# Antibody Fv designs against UPF0235 protein AUK55_01525

The target is UPF0235 protein AUK55_01525 from Thermodesulfobacteriota: MSGWPCLRATEAGVLLELAIQPRAGGNGIVGLHDGVLKVRLTAPPVEGAANKACIQLLAKTFGVPKSRITLLKGAKARRKTVFLAQLARVDAERILDHLNLER

The starting Fv, numbered sequentially along each chain (H: marks heavy-chain residues, L: light-chain residues, and target residues have no prefix): VH: QVQLVQSGAEVVKPGASVKVSCKASGYIFILYRMHWVRQAPGQGLEWIGSILPHNGKTNYAQKFQGRATLTVDTSISTAYMELSRLRSDDTAVYYCTRTAKNEGEDEDVWGKGTTVTVSS VL: DIVMTQTPLSLSVTPGQPASISCKSSQSVLDSDGTYYLSWYLQKPGQSPQSLIYKASNRASGVPDRFSGSGSGTDFTLKISRVEAEDVGVYYCGQNLGAILTFGSGTKVEIK

Here is the predicted structure of the unmutated complex.
């Protein structure tokens, strides 16, 4: 598989598996842990706040509008599945590679 | 398990329209293109069109352009096929099918079919 | 449109004997990802089509290993190593390279 097992290609875009670390000192992509992308958020683990911050961070990171980002699973969990519409897997991989994250 | 559950049989008159539904379960509906295929009695499989549920983008076979309308309601994971100006040669079983195109090892899945009979 | 040409149109087989069905596409069904988007389906009497082979050579879940798919470019073959009574029906090949799905005309398989 690729060096980014957190990604899965679909006909409509790419799926991304995440793990959220809430109440962090800053928003950011941490790296790959246990096959998922670890993401730090300052937002508290209050329903909706972490989800909104997550979508906002992903939009900025992958250069896609928030309207192309759908939270498919894990609305009330730290483990989330997110759909990034109209983004090719290879472009998502290139973006992650340029972040120089630990794997 | 993946399922495609179709609406029940229809008997309609020439010139009328029919709308067939296909409710999906067991997979994430917006990630897979939905195809519509029909089979007239004793005949092979004939593609009508497809729709990508995420953005509603459609493709139609030339024969059905202007007569077939494909839509989705993503809130209930349901696809619809409407066929207008029906003729007797539109009598067929109508299938929805989701194809194995996405990354991973997915098989194609077919609905059980909806019999549409056009009778004068 | 990609036209799928399937031969033979019918096949009468003695139980336990092999069968082979050919499917030729009017143009390549190879995607930029290196995958051939060519499927085989079986429609048993009175049933909807069911998946046998996807992506040219992968058996669908629950399909016995006597079924195999092969081929490349525009030429594809379904083989049944030992035909059984339960294999009776109409076999279709189909391609889904893009947003369009096209099918062969079907091969009716009967037991002698």
């Amino acid at each position: 598989m690729s060096g980014w097992p957190c990604l899965r290609a679909t006909e409509a875009g790419v799926l991304l598996e995440l793990a959220i670390q809430p109440r962090a000192g800053g928003n950011g992509i941490v790296g790959l842990h246990d096959g998922v992308l670890k993401v730090r958020l300052t937002a508290p683990p209050v329903e909706g706040a972490a989800n909104k911050a997550c979508i906002q961070l992903l939009a900025k990171t992958f250069g896609v509008p928030k309207s192309r980002i759908t939270l498919l699973k894990g609305a009330k969990a730290r483990r989330k599945t997110v759909f990034l519409a109209q983004l090719a897997r290879v472009d998502a991989e290139r973006i992650l590679d340029h972040l120089n994250l630990e794997r | 398990q993946v399922q495609l559950v179709q609406s029940g049989a229809e008997v309609v008159k020439p010139g009328a329209s029919v709308k067939v539904s296909c409710k999906a379960s067991g997979y994430i509906f917006i990630l897979y293109r939905m195809h519509w295929v029909r089979q007239a009695p004793g005949q092979g499989l004939e593609w009508i069109g497809s729709i990508l549920p995420h953005n509603g983008k459609t493709n139609y076979a030339q024969k059905f352009q202007g007569r077939a309308t494909l839509t989705v309601d993503t809130s209930i994971s349901t696809a619809y096929m409407e066929l207008s100006r029906l003729r007797s040669d539109d009598t067929a079983v109508y299938y929805c099918t989701r194809t194995a195109k996405n990354e991973g090892e997915d098989e194609d899945v077919w609905g059980k079919g909806t019999t549409v009979t056009v009778s004068s | 449109d990609i036209v799928m040409t399937q031969t033979p149109l019918s096949l009468s087989v003695t139980p336990g004997q092999p069968a082979s069905i050919s499917c030729k596409s009017s143009q390549s069904v190879l995607d930029s990802d290196g995958t051939y988007y060519l499927s085989w389906y079986l429609q048993k009497p009175g049933q909807s089509p069911q998946s046998l082979i996807y992506k040219a050579s992968n058996r669908a879940s629950g399909v016995p290993d006597r079924f195999s798919g092969s081929g490349s470019g525009t030429d594809f073959t379904l083989k049944i190593s030992r035909v059984e009574a339960e294999d009776v029906g109409v076999y279709y090949c189909g391609q889904n390279l893009g947003a369009i799905l096209t099918f062969g005309s079907g091969t009716k398989v009967e037991i002698k």

All structures and binding outcomes here are computational predictions, not measurements.

## 1. H:L52F

H:L52, in CDR-H2, rests against A12 in a target loop, and this design replaces it with phenylalanine. For the H:L52F variant, we'd expect binding to be weaker than that of the starting Fv.

No reliable pose emerges, so there are no new contacts to read. The rigid aromatic ring may be too bulky to sit against the loop as leucine does. The starting Fv remains the working design.

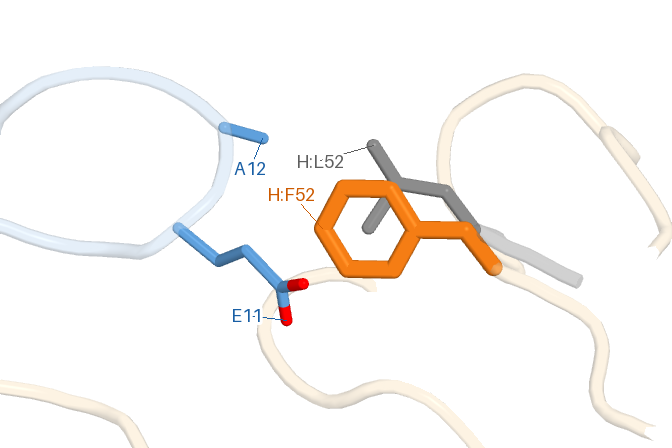
H:L52F near target residues E11 and A12, with the old side chain in gray, the new one in orange and the target's residues in blue. Dashes in these pictures mark polar contacts in a single prediction; the text counts only contacts that most of the models share.

## 2. H:H54S

Two positions along, H:H54 lies against F83 and A85, and here it becomes serine. Put simply, H:H54S is predicted to make the Fv hold the target more tightly.

Serine keeps the contact with F83 and gives up A85. Since the smaller residue does better while touching less, the imidazole may have been crowding this edge of the site. H:H54S enters the working design.

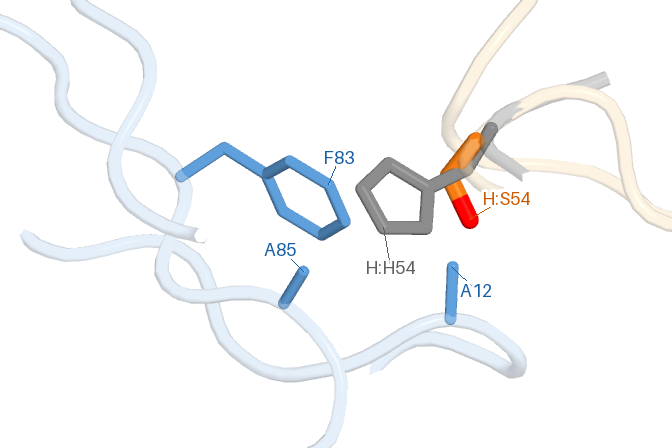
H:H54S with target residues A12, F83 and A85.

## 3. H:P53A

H:P53 sits between those two positions and has no consistent contact with the target. Once H:P53A is in the sequence, predicted affinity is higher.

Alanine makes no consistent contact either, so the interface offers no direct explanation. Removing the proline ring frees the backbone, which might let the neighboring residues settle more comfortably. The replacement is carried forward.

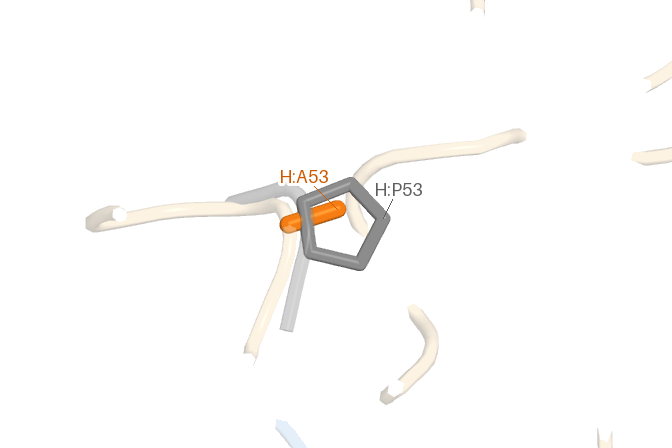
H:P53A, with no target residue close enough to be drawn.

## 4. H:S54L

This design puts leucine in place of H:S54, which touches the F83 ring. The H:S54L variant is expected to lose affinity relative to the working design.

Leucine keeps F83 and also reaches A12. A hydrophobic side chain beside these residues looks reasonable, but as with histidine, the wider contact goes with a poorer result. I suspect there is too little room for it. Serine stays.

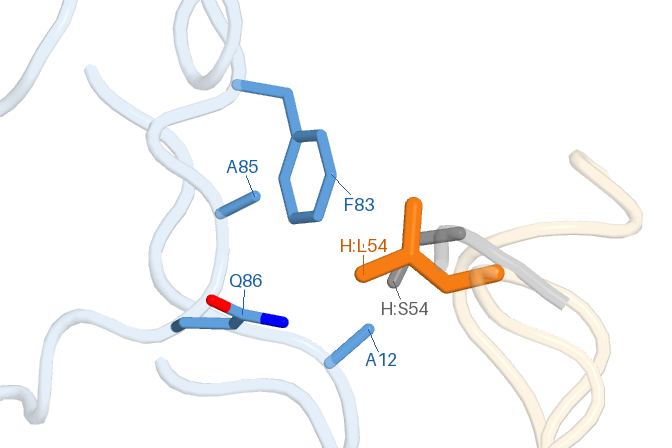
H:S54L with target residues A12, F83, A85 and Q86.

## 5. H:K101Y

In CDR-H3, H:K101 lies against the target's E11, and the replacement is tyrosine. For the H:K101Y variant, we'd expect binding to be far weaker than the working design's.

Tyrosine still touches E11, but H:L31 loses T10 and H:S54 loses F83. The ring may shift the whole Fv on the target, and it also removes a positive charge that probably complements the glutamate even without a steady salt bridge. Lysine is retained.

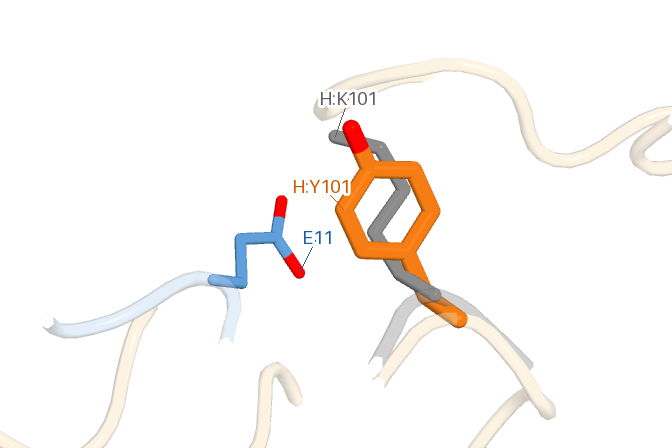
H:K101Y with target residue E11.

## 6. H:I28T

H:I28, in CDR-H1, contacts L72 on a target strand and is replaced by threonine, which is also β-branched but smaller and more polar. Put simply, H:I28T gives a tighter grip on the target in the prediction.

Threonine holds on to L72, and H:L31 now reaches that residue too. Trimming position 28 plausibly lets CDR-H1 fit more snugly against this hydrophobic surface. H:I28T joins the working design.

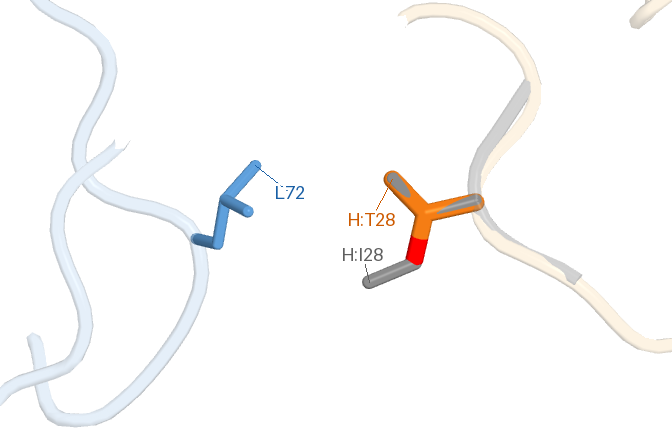
H:I28T with target residue L72.

## 7. H:A100S

H:A100, in CDR-H3, has no lasting contact with the target, and serine adds a hydroxyl to it. With H:A100S in the sequence, computed affinity is essentially unchanged.

Serine finds no target partner. Nearby, H:R33 trades its backbone hydrogen bond to E11 for packing against the same residue, apparently an even exchange. The working design keeps alanine.

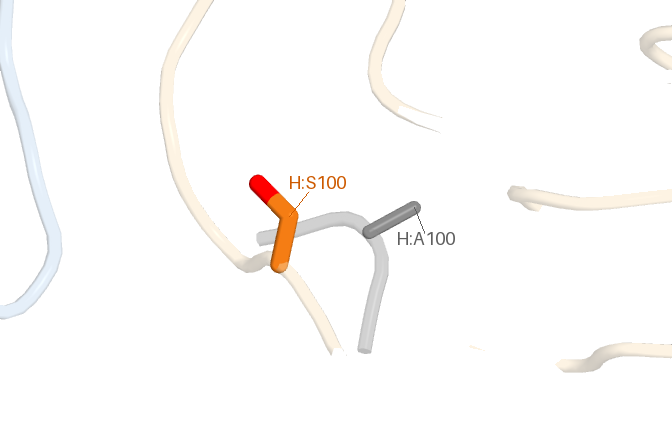
H:A100S, with no target residue near enough to show.

## 8. H:E103K

H:E103 lies along the target's R8 and A9. Its backbone hydrogen-bonds to R8, it bonds to the backbone of A9, and its carboxylate forms a salt bridge with R89 on a helix. This design reverses its charge. The H:E103K variant is predicted to lose a great deal of affinity.

Lysine preserves the packing and backbone bond at R8, but the contacts with A9 and R89 disappear. H:L52 also comes away from E11, and a new salt bridge from H:K101 to E11 does not make up the loss. A positive charge near R8 and R89 is probably repelled, pulling CDR-H3 off the strand. Glutamate stays.

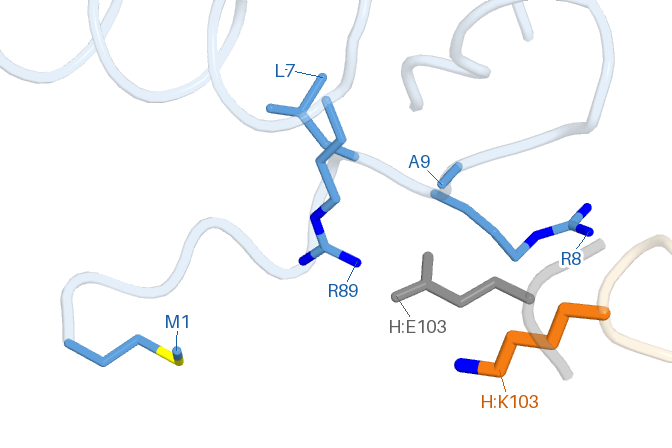
H:E103K with target residues M1, L7, R8, A9 and R89.

## 9. H:S54E

Here H:S54, the serine against F83, becomes glutamate. For the H:S54E variant, we'd expect weaker binding than with the working design.

Glutamate spreads across A12, F83 and A85, and placing a carboxylate among these nonpolar residues may carry a cost. Histidine, leucine and glutamate differ widely in chemistry, yet all trail serine, so size is the simplest common explanation. The replacement is dropped.

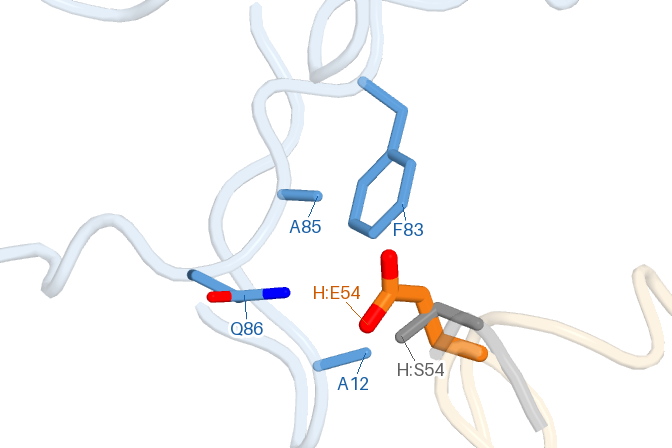
H:S54E with target residues A12, F83, A85 and Q86.

## 10. H:N55D, H:A100S, L:V29L and L:N96H

This design combines four replacements. H:N55, in CDR-H2, only grazes Q86, while H:A100, L:V29 in CDR-L1 and L:N96 in CDR-L3 make no regular contact with the target. Put simply, the set is predicted to make the Fv bind more tightly.

H:D55 still only grazes Q86, and the other three remain out of steady contact. H:R33 again exchanges its backbone bond to E11 for packing, as it did when H:A100S alone made no difference. The contacts do not explain the gain, and no single replacement can take the credit. All four pass into the working design.

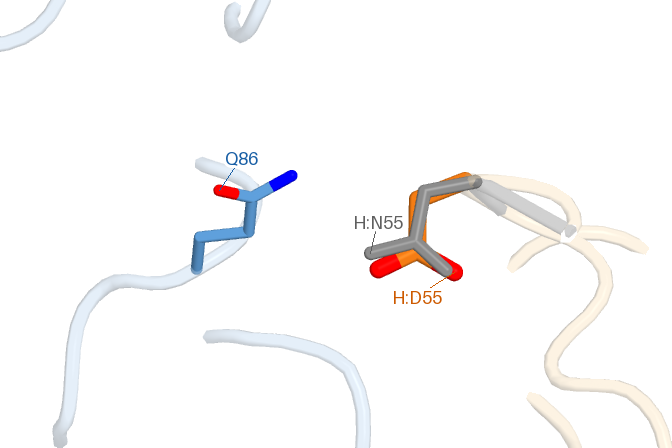
H:N55D with target residue Q86.

## 11. H:R33Y

H:R33, in CDR-H1, lies against E11 and forms a salt bridge with it. The replacement is tyrosine. Once H:R33Y is in the sequence, predicted affinity is much lower.

Tyrosine packs against E11 and hydrogen-bonds to it through the backbone, and H:L31 regains T10, but the salt bridge is gone. This echoes H:K101Y: touching E11 seems to count for little without a positive charge. Arginine is kept.

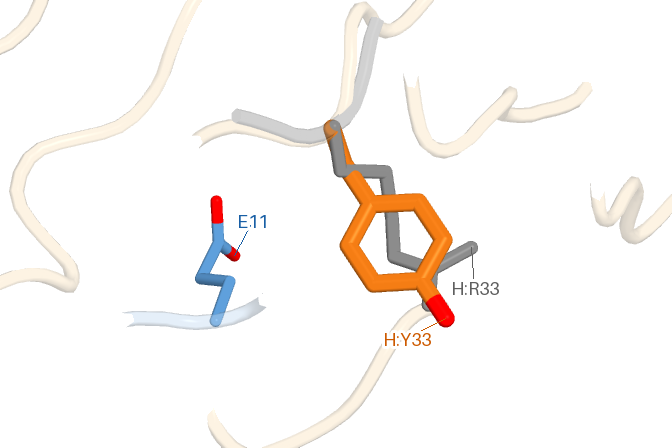
H:R33Y with target residue E11.

## 12. L:G98L

L:G98, in CDR-L3, just brushes E11, and this design gives it a leucine side chain. The L:G98L variant is expected to keep roughly the affinity of the working design.

Leucine has no stable contact with the target. The added bulk presumably lies outside the interface, and the faint touch on E11 appears dispensable. Glycine remains.

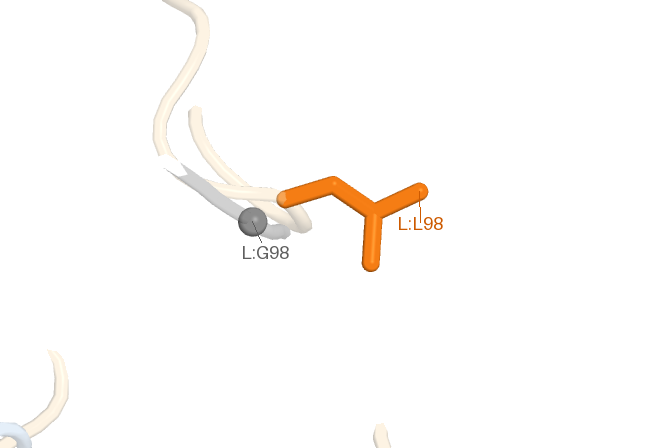
L:G98L, with no target residue within drawing range.

## 13. H:L31Y, H:S54G, H:D55A and H:N102S

These replacements span the heavy-chain CDRs. H:L31 sits against L15, L72 and F83, H:S54 touches F83, and H:D55 skims Q86. H:N102 lies against T10 and hydrogen-bonds to the backbone of E11. For this combined variant, we'd expect binding to be far weaker than the working design's.

The complex cannot be placed with confidence. Tyrosine could overfill the hydrophobic patch, serine could be too short to reach the E11 backbone, and glycine could loosen CDR-H2, but these effects cannot be separated. None of the four is adopted.

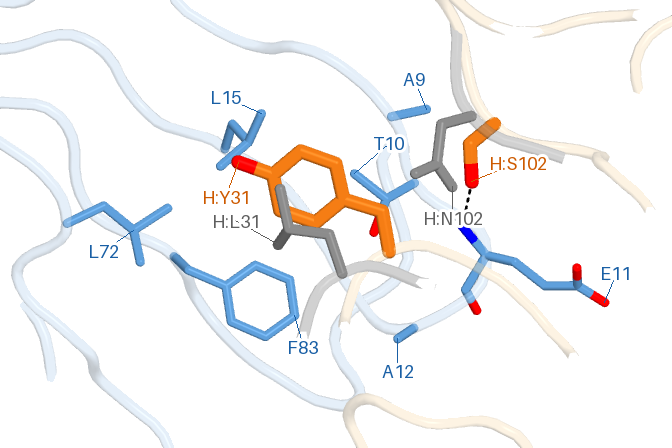
H:L31Y and H:N102S with target residues A9, T10, E11, A12, L15, L72 and F83.

## 14. H:L31I

H:L31, against L15, L72 and F83, is now replaced on its own by its isomer. Put simply, H:L31I leaves the Fv holding the target about as tightly as before in the prediction.

Isoleucine keeps L15 and F83 and touches T10 instead of L72, while H:I30 picks up L72. The patch stays covered by aliphatic side chains, which probably explains the tolerance. The working design retains leucine.

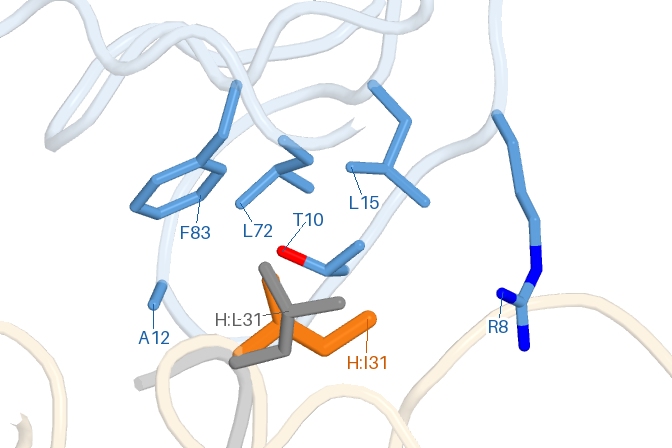
H:L31I with target residues R8, T10, A12, L15, L72 and F83.

## 15. L:G98P

L:G98, with its marginal contact to E11, becomes proline, exchanging the most flexible backbone for the most constrained. With L:G98P in the sequence, computed affinity is about the same.

Proline, like leucine, makes no persistent contact. Neither bulk nor rigidity seems to matter much here, and the working design is unchanged.

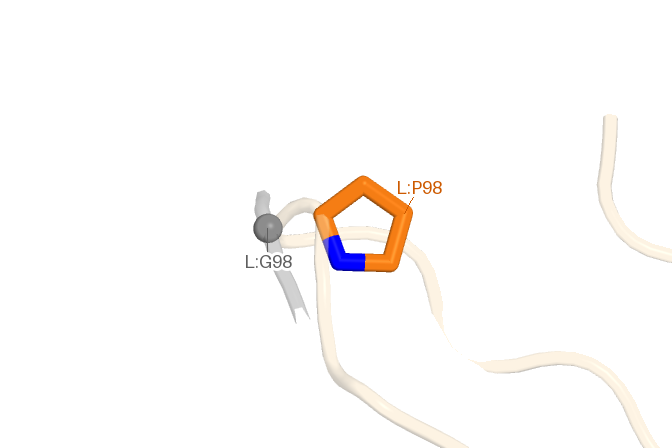
L:G98P, with no target residue close enough to appear.

## What the predictions favor

The best design is the one from design 10, carrying H:I28T, H:P53A, H:H54S, H:N55D, H:A100S, L:V29L and L:N96H. It has a confidently modelled interface and is predicted to bind far more strongly than the starting Fv.

Its sequence is: VH: QVQLVQSGAEVVKPGASVKVSCKASGYTFILYRMHWVRQAPGQGLEWIGSILASDGKTNYAQKFQGRATLTVDTSISTAYMELSRLRSDDTAVYYCTRTSKNEGEDEDVWGKGTTVTVSS VL: DIVMTQTPLSLSVTPGQPASISCKSSQSLLDSDGTYYLSWYLQKPGQSPQSLIYKASNRASGVPDRFSGSGSGTDFTLKISRVEAEDVGVYYCGQHLGAILTFGSGTKVEIK

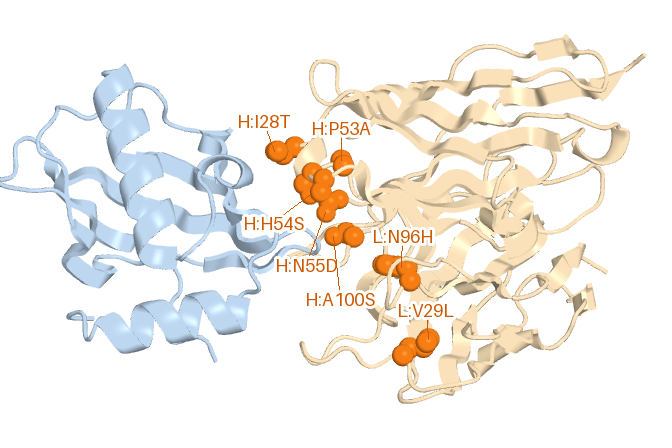
The final complex, with the target in pale blue, the Fv in pale orange and the side chains that differ from the start as orange spheres.

The heavy chain carries the interface, and the predictions favor matching the target's charges. E11 wants basic neighbors, with H:R33 forming the salt bridge and H:K101 alongside. R8 and R89 want acidic partners: H:E103 bridges to R89 while bonding along R8 and A9, and H:D106 pairs with R8. H:N102 adds a hydrogen bond to the E11 backbone, though neither it nor H:D106 was varied alone.

The strand surface formed by L15, T70, L72 and F83 is covered by aliphatic side chains, with isoleucine at H:30 and either leucine or isoleucine at H:31. Around it, smaller residues are favored: threonine at H:28, serine at H:54 and, just out of contact, alanine at H:53. Leucine suits H:52, against E11 and A12, while H:100 and L:98 tolerate the replacements tried.

The predictions argue against tyrosine in place of the basic residues at H:33 and H:101, a positive charge at H:103, phenylalanine at H:52 and larger side chains at H:54, even when they touch more of the target.